Side-chain changes in a minibinder against a RelE/ParE family toxin

The starting design was a minibinder of 92 residues that laid its last helix against a type II toxin-antitoxin system RelE/ParE family toxin from the Rhizobium/Agrobacterium group. Every structure and outcome described here was computed, by evaluating modelled complexes, and none was measured.

Target sequence: MKKVRVSTMAADYIRSERGYLTKFSIAAARELSRKLRNAQMLLRRHPEAGKVKPGSGGVRVLIVPPYVIEYEVHPDEIMILVIRHGRQEERHEEDEDWFED

Starting binder sequence: MKKSRKQIKRELRILKELRESVKKLYEDFRAGEFTVDDIEEFYRKFKQFKKRRPFKEFVKALREKDKVNVLAYYLFLQRVLQRMIERKEAML

Here is the predicted structure of the unmutated complex.
Amino acid sequence: MKKVRVSTMAADYIRSERGYLTKFSIAAARELSRKLRNAQMLLRRHPEAGKVKPGSGGVRVLIVPPYVIEYEVHPDEIMILVIRHGRQEERHEEDEDWFED
Amino acid sequence: MKKSRKQIKRELRILKELRESVKKLYEDFRAGEFTVDDIEEFYRKFKQFKKRRPFKEFVKALREKDKVNVLAYYLFLQRVLQRMIERKEAML
């Protein structure tokens, strides 16, 4: 089975999301962890489970509601690149004008 | 203060140059055809953005040759640049 590697960005998102969910329910935070573990196991068994993202050069998207996992399949490993909330966008960095500082 | 059309067009040109430079460096990385000098030349050319997380983390990942993070921050940086370009084009 292929090894799963997780980017720093995806790992940071998981940590932040767990922290956020814990404010409302420890059970919700544990459910997130269970969903992500199950998704990793699914990808190890079925690397092509996610749909190819058009124009991406090989990035695949696996939906684990409410989350979206963007990943690539490589010969020896699966690289989880981005984990995000479904249609939710990153606001503070994507909304900034880099010329206004 | 509202930016002039001339200033917005200048900023667009810079963003598009950055987007293309990021793509080329990423492609060279994947092909195994880049050097430390290539990374540092890129950094110097665009160092006005050195504090922006998507830019900073992409350069860091390249310096460390950390493949999963190069791929991840390439995607993040490209998305951020595309959105900024679209917003500035809408201002014209």

The first part of that helix, from binder K67 to F76, lay over target residues R5 to M9 and the strand carrying M79 and L81. Nearby, binder R30 and D66 formed salt bridges with target E72 and R5. The rest of the helix met the target's acidic tail, whose aromatic residues W98 and F99 were surrounded by binder side chains including I14, L15, F49, R52, L77, V80 and M84. Each variant was built on the best design so far, called the parent, and compared with it. All substitutions were in the binder.

Variant 1. V68L scored level with the parent and was not kept. Near the start of the last helix, valine rested against target R5, V6, S7 and M79, and leucine reached the same residues. The site apparently had room for a somewhat larger hydrocarbon side chain but offered no reward for it.

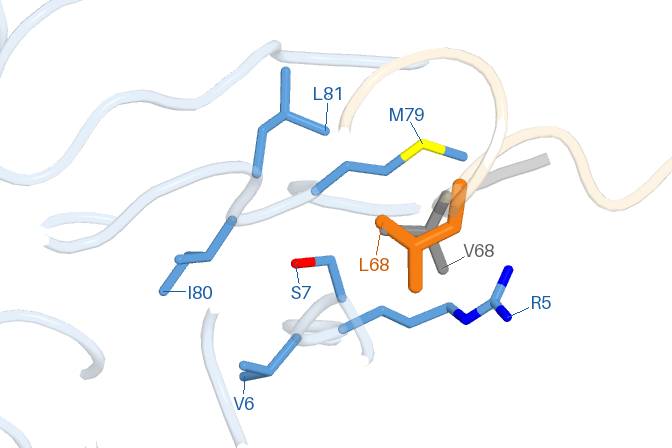
V68L beside target R5, V6, S7 and M79, with the old side chain in gray, the new one in orange and target residues in blue. Only one of the repeated predictions is pictured each time, with dashes for its possible hydrogen bonds; the text follows the consensus of the predictions, so the two can differ.

Variant 2. M84Q was expected to enhance affinity, and it became the parent. Methionine, late in the last helix, had simply leaned on target W98. Glutamine kept that contact and added hydrogen bonds to the backbone of target E94, D95, E96 and W98, while binder R83 gained a salt bridge with D95. An extended tail leaves backbone groups exposed, and a glutamine amide can both donate and accept hydrogen bonds. That probably explained its advantage over a nonpolar side chain of similar length.

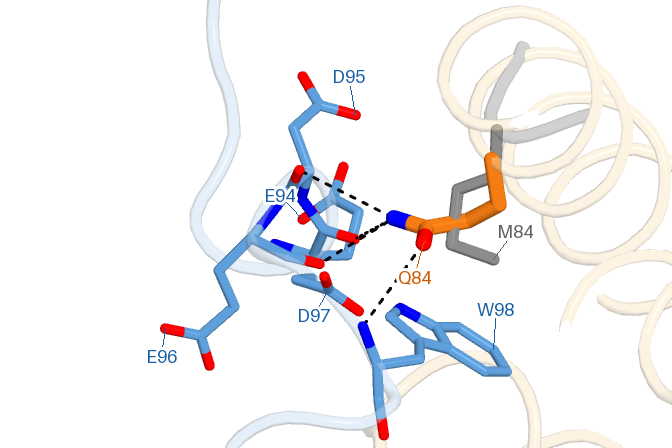
M84Q with the target segment from E94 to W98.

Variant 3. R53Y/N69Q/F76W scored far below the parent and was discarded. Binder R53 had only grazed target D12, and the tyrosine lay against W98 instead. Glutamine at 69 preserved the hydrogen bonds to target T8, while tryptophan at 76 kept the contact with M9 but lost E94. Binder P54 also came away from target E94 and W98. The larger rings may have disturbed the seating of the tail, but no single substitution could be blamed.

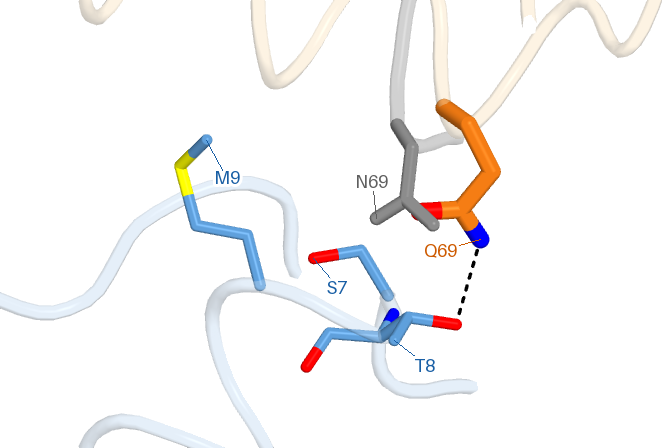
N69Q next to target S7, T8 and M9.

Variant 4. For I14W/R52W/R83Y the predicted effect was negative, and the parent stayed. Tryptophan at 14 touched target F99, as isoleucine had. From its loop, binder R52 had formed a salt bridge with target E96 and hydrogen bonds to the backbone of D97, W98 and E100; tryptophan merely rested against E93 and W98. Tyrosine at 83 traded the salt bridge with target D95 for contact with H92. Taken together, the rings seemed a poor exchange for positive charges beside so acidic a tail.

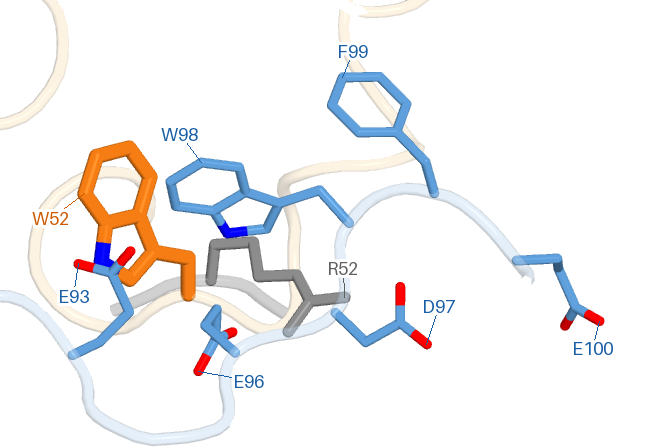
R52W among target E93 and residues E96 to E100.

Variant 5. R52M/K67R/V68N underperformed the parent by a wide margin in silico and was dropped. Methionine at 52 retained the contact with target W98 but none of the polar bonds. Arginine at 67 left target M79 to pair with E72, which lost its salt bridge to binder R30. Asparagine at 68 touched only target M79, and neighbouring binder N69 lost its hydrogen bonds to T8. Both ends of the interface had thus given up contacts, which may account for the size of the decline.

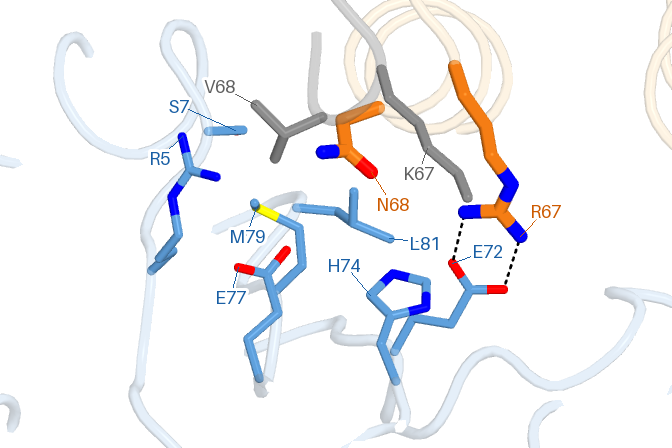
V68N and K67R near target R5, S7, E72 and M79.

Variant 6. D28K had a neutral predicted effect, leaving the parent in place. Neither aspartate nor lysine at this position in the first helix made lasting contact with the target. Even a reversal of charge went unnoticed here, presumably because it had no partner within reach.

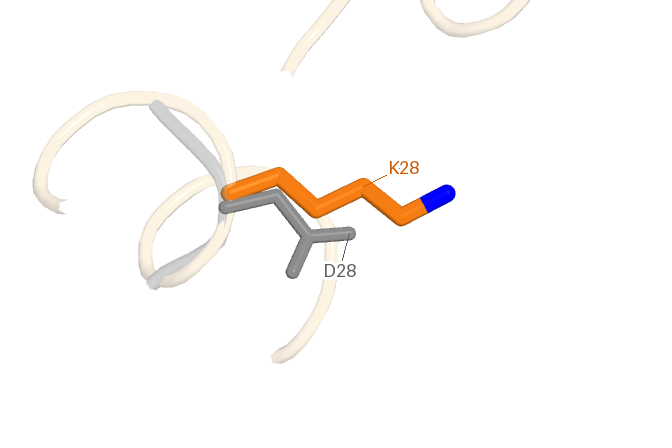
D28K, with no target residue close enough to be drawn.

Variant 7. V68T was expected to reduce affinity and was not adopted. Threonine still touched target S7 and M79 but no longer R5 or V6. It has nearly the shape of valine, with a hydroxyl in place of a methyl group, so this was a fairly clean test of polarity. With leucine tolerated, and asparagine shedding contacts in variant 5, the likely lesson was that position 68 needed a nonpolar side chain.

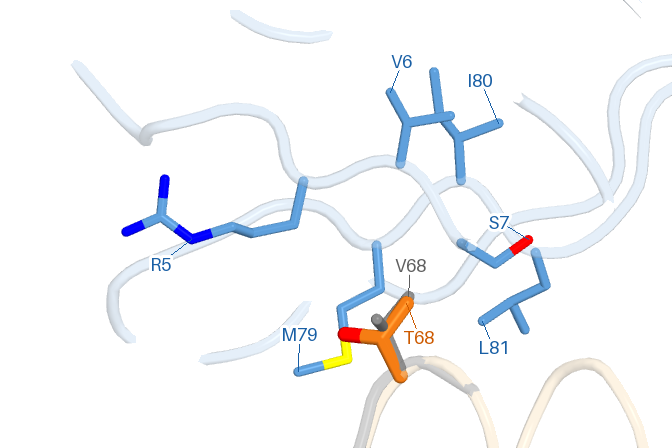
V68T against target R5, V6, S7 and M79.

Variant 8. E11D/R52K/R83Q scored below the parent, which was retained. Aspartate at 11 stayed on target F99 and no longer sat close to the like charge of D97. Lysine at 52 touched W98 but reproduced neither the salt bridge nor the backbone hydrogen bonds of arginine, and glutamine at 83 only brushed target D95. Charge alone did not preserve the contacts at 52, probably because arginine's broad guanidinium group can reach several acceptors at once. Its share of the outcome could not be separated from the other changes.

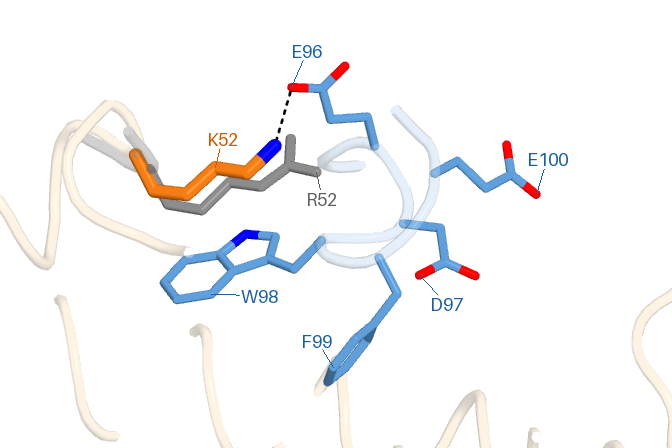
R52K alongside target residues E96 to E100.

Variant 9. V22A/E27A/F76L outperformed the parent in silico and took its place, with all three substitutions carried forward. Positions 22 and 27, in the first helix, had no persistent target contact before or after. Leucine at 76 kept phenylalanine's contact with target M9 and gave up E94. Close by, binder N69 gained contact with target S7, and binder Y73 formed a hydrogen bond to the backbone of M9. A smaller side chain may have let the helix settle here, and alanine generally favors helices, but the contributions were not isolated.

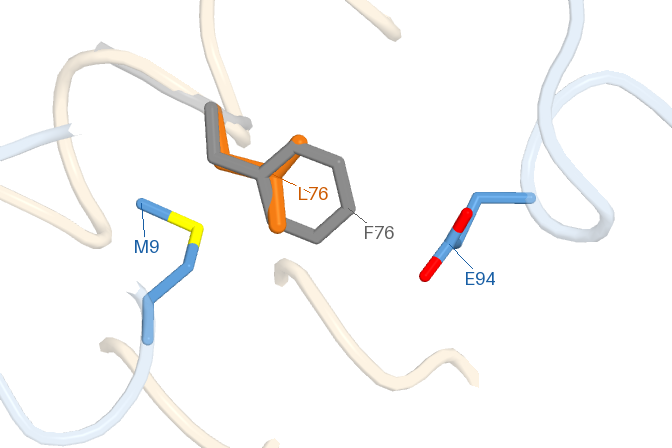
F76L with target M9 and E94.

Variant 10. The predicted effect of R30H was negative, so it was set aside. Arginine had reached from the first helix to form a salt bridge with target E72, whereas histidine, shorter and mostly uncharged, found no stable partner. Binder L75 also slipped off target V59 and L81, and binder D66 parted from target R5. This single substitution suggested that the bridge to E72 helped hold the binder against the target's strands.

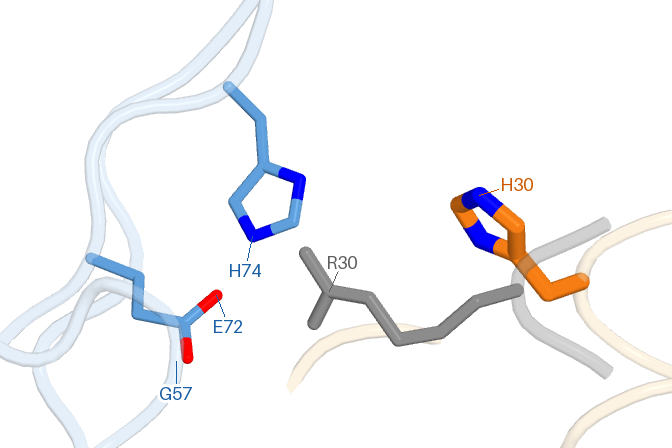
R30H near target G57, E72 and H74.

Variant 11. Q48K scored on a par with the parent and was not taken forward. Glutamine and lysine alike only skimmed target F99 from this loop position, and the new charge formed no salt bridge. The pairing of binder D66 with target R5 disappeared here too, which implied that it was dispensable by itself.

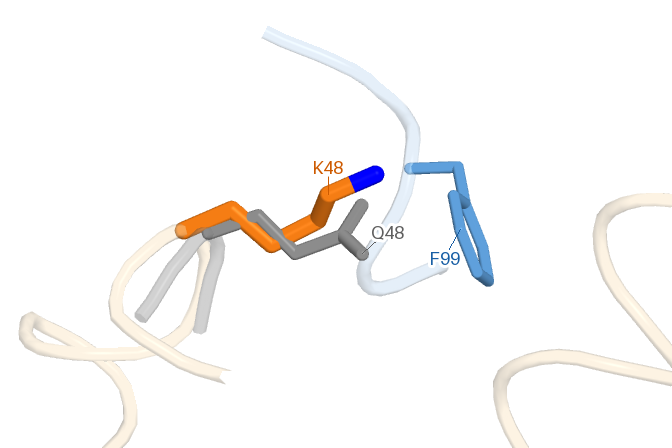
Q48K beside target F99.

Variant 12. L71H/R79K/E86K was expected to reduce affinity sharply and was rejected. Binder L71 had lain against target L81; histidine instead touched M79 and hydrogen-bonded to E72, while the bridge from binder R30 to E72 vanished. Binder R79 had paired with target E70, despite the like charges of target K53 and R84 nearby, and lysine held no lasting contact. Position 86 stayed clear of the target in both forms. The new hydrogen bond seemingly could not make up for the lost hydrophobic contact and salt bridges.

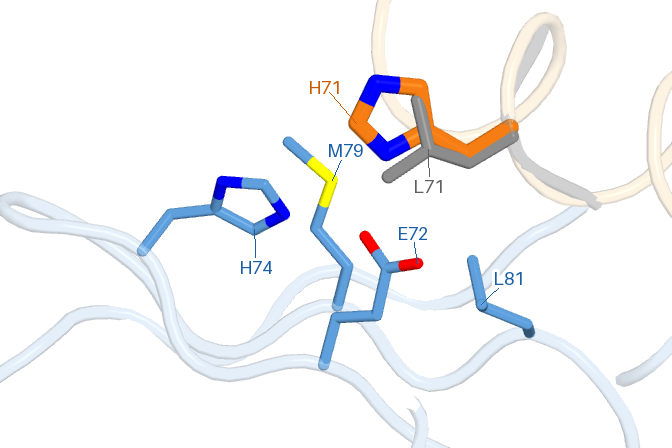
L71H among target E72, H74, M79 and L81.

Variant 13. L71H/R79K/V80T underperformed in silico, and the parent again stood. Histidine once more left target L81, this time for H74 and M79. Lysine at 79 paired with target E90 in place of E70, and threonine at 80 kept valine's contacts with E94 and W98. Binder L75 lost target V59, as in the previous variant. The shared L71H/R79K pair was the natural suspect in both, though neither substitution was tested alone.

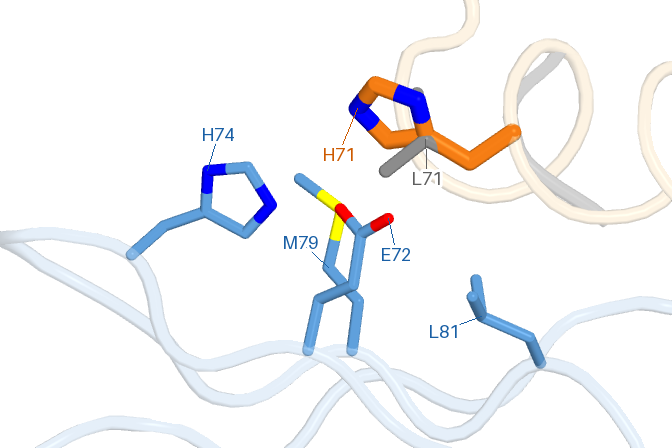
L71H with target E72, H74, M79 and L81.

Variant 14. L81I was expected to leave affinity essentially unchanged and was not kept. Isoleucine at this position in the last helix lost leucine's contact with target W98, but binder L18 gained one. The surroundings of the tryptophan appeared able to absorb a small change, with one nonpolar side chain standing in for another.

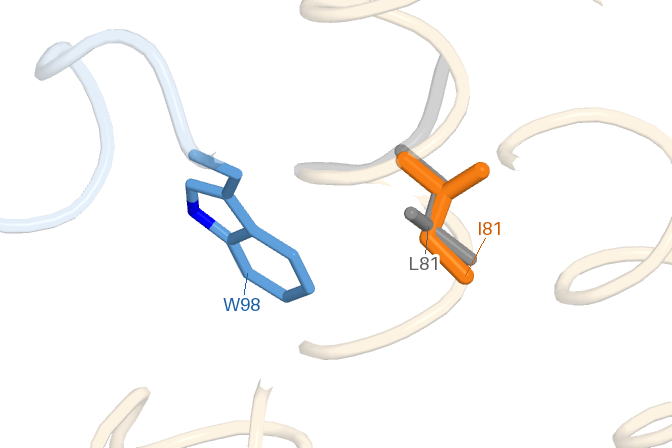
L81I next to target W98.

Variant 15. K3E scored about the same as the parent, which remained. Near the binder's N-terminus, a salt bridge with target D97 gave way to a glutamate close to the negative charges of D97 and E100, and binder Q84 lost its hydrogen bond to D95. These contacts would suggest a penalty and did not explain the result. A flexible, solvent-exposed chain end may simply have counted for little.

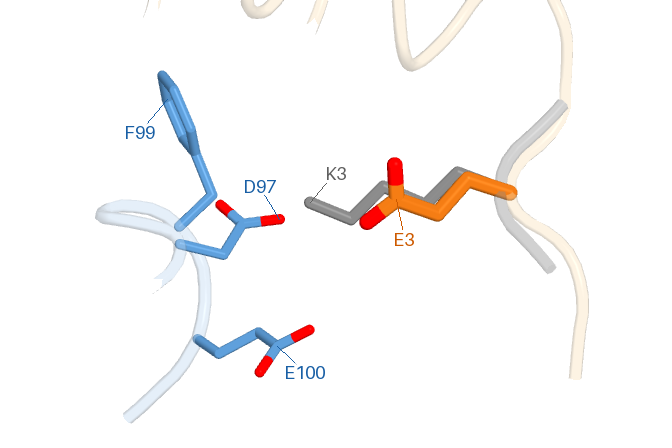
K3E near target D97, F99 and E100.

Variant 16. L75T/L81F/Q84N had a negative predicted effect and was not retained. Threonine at 75 lost leucine's contacts with target V59 and L81, while phenylalanine at binder position 81 stayed against W98. Asparagine at 84 still hydrogen-bonded to the backbone of target E96 and W98, but lost the bond to D95 and the nonpolar contact with W98. The shorter amide and the weakened hydrophobic patch were both plausible causes.

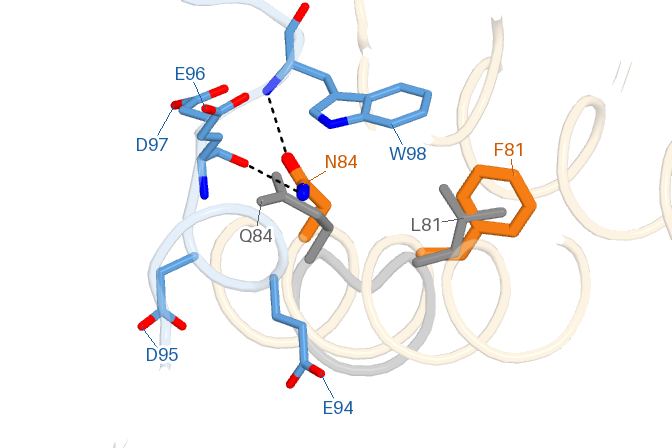
Q84N and L81F with the target segment from E94 to W98.

The best design overall was variant 9, which carried V22A/E27A/F76L/M84Q relative to the start. It scored far above the starting design, and its interface was predicted with confidence.

Final binder sequence: MKKSRKQIKRELRILKELRESAKKLYADFRAGEFTVDDIEEFYRKFKQFKKRRPFKEFVKALREKDKVNVLAYYLLLQRVLQRQIERKEAML

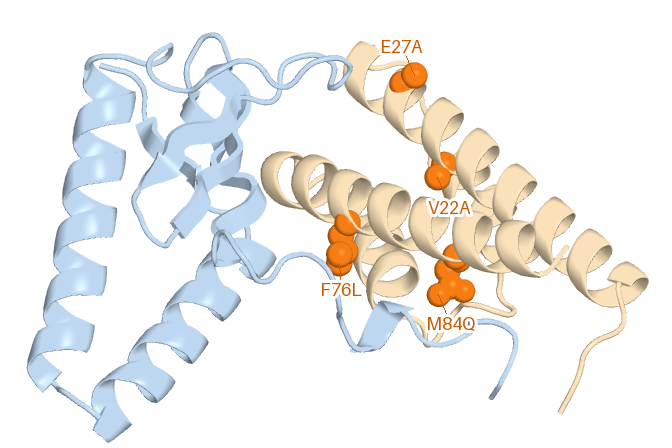
The whole final complex, with the target in pale blue, the binder in pale orange and the side chains that differ from the start as orange spheres.

The predictions favored a binder that held both the target's folded core and its tail. On the core, they favored valine or leucine at binder position 68 and arginine at 30, opposite target E72. With less certainty, since these changed only in combination, they favored binder leucines at 71 and 75 over target L81 and V59, leucine at 76 against M9, and arginine at 79 facing E70. Binder N69 and Y73 supplied hydrogen bonds around target T8 and M9.

On the tail, the favored arrangement enclosed target W98 and F99 in mostly nonpolar side chains, with glutamine at binder position 84 bonding to the backbone. Arginines at 52 and 83 also appeared to suit this acidic stretch. The changes to avoid, by these predictions, were polar residues in the hydrophobic patch over the strands, and shorter or aromatic replacements for the arginines and glutamine that made the central polar contacts. Charge changes at peripheral positions 3, 28 and 48 brought no predicted gain.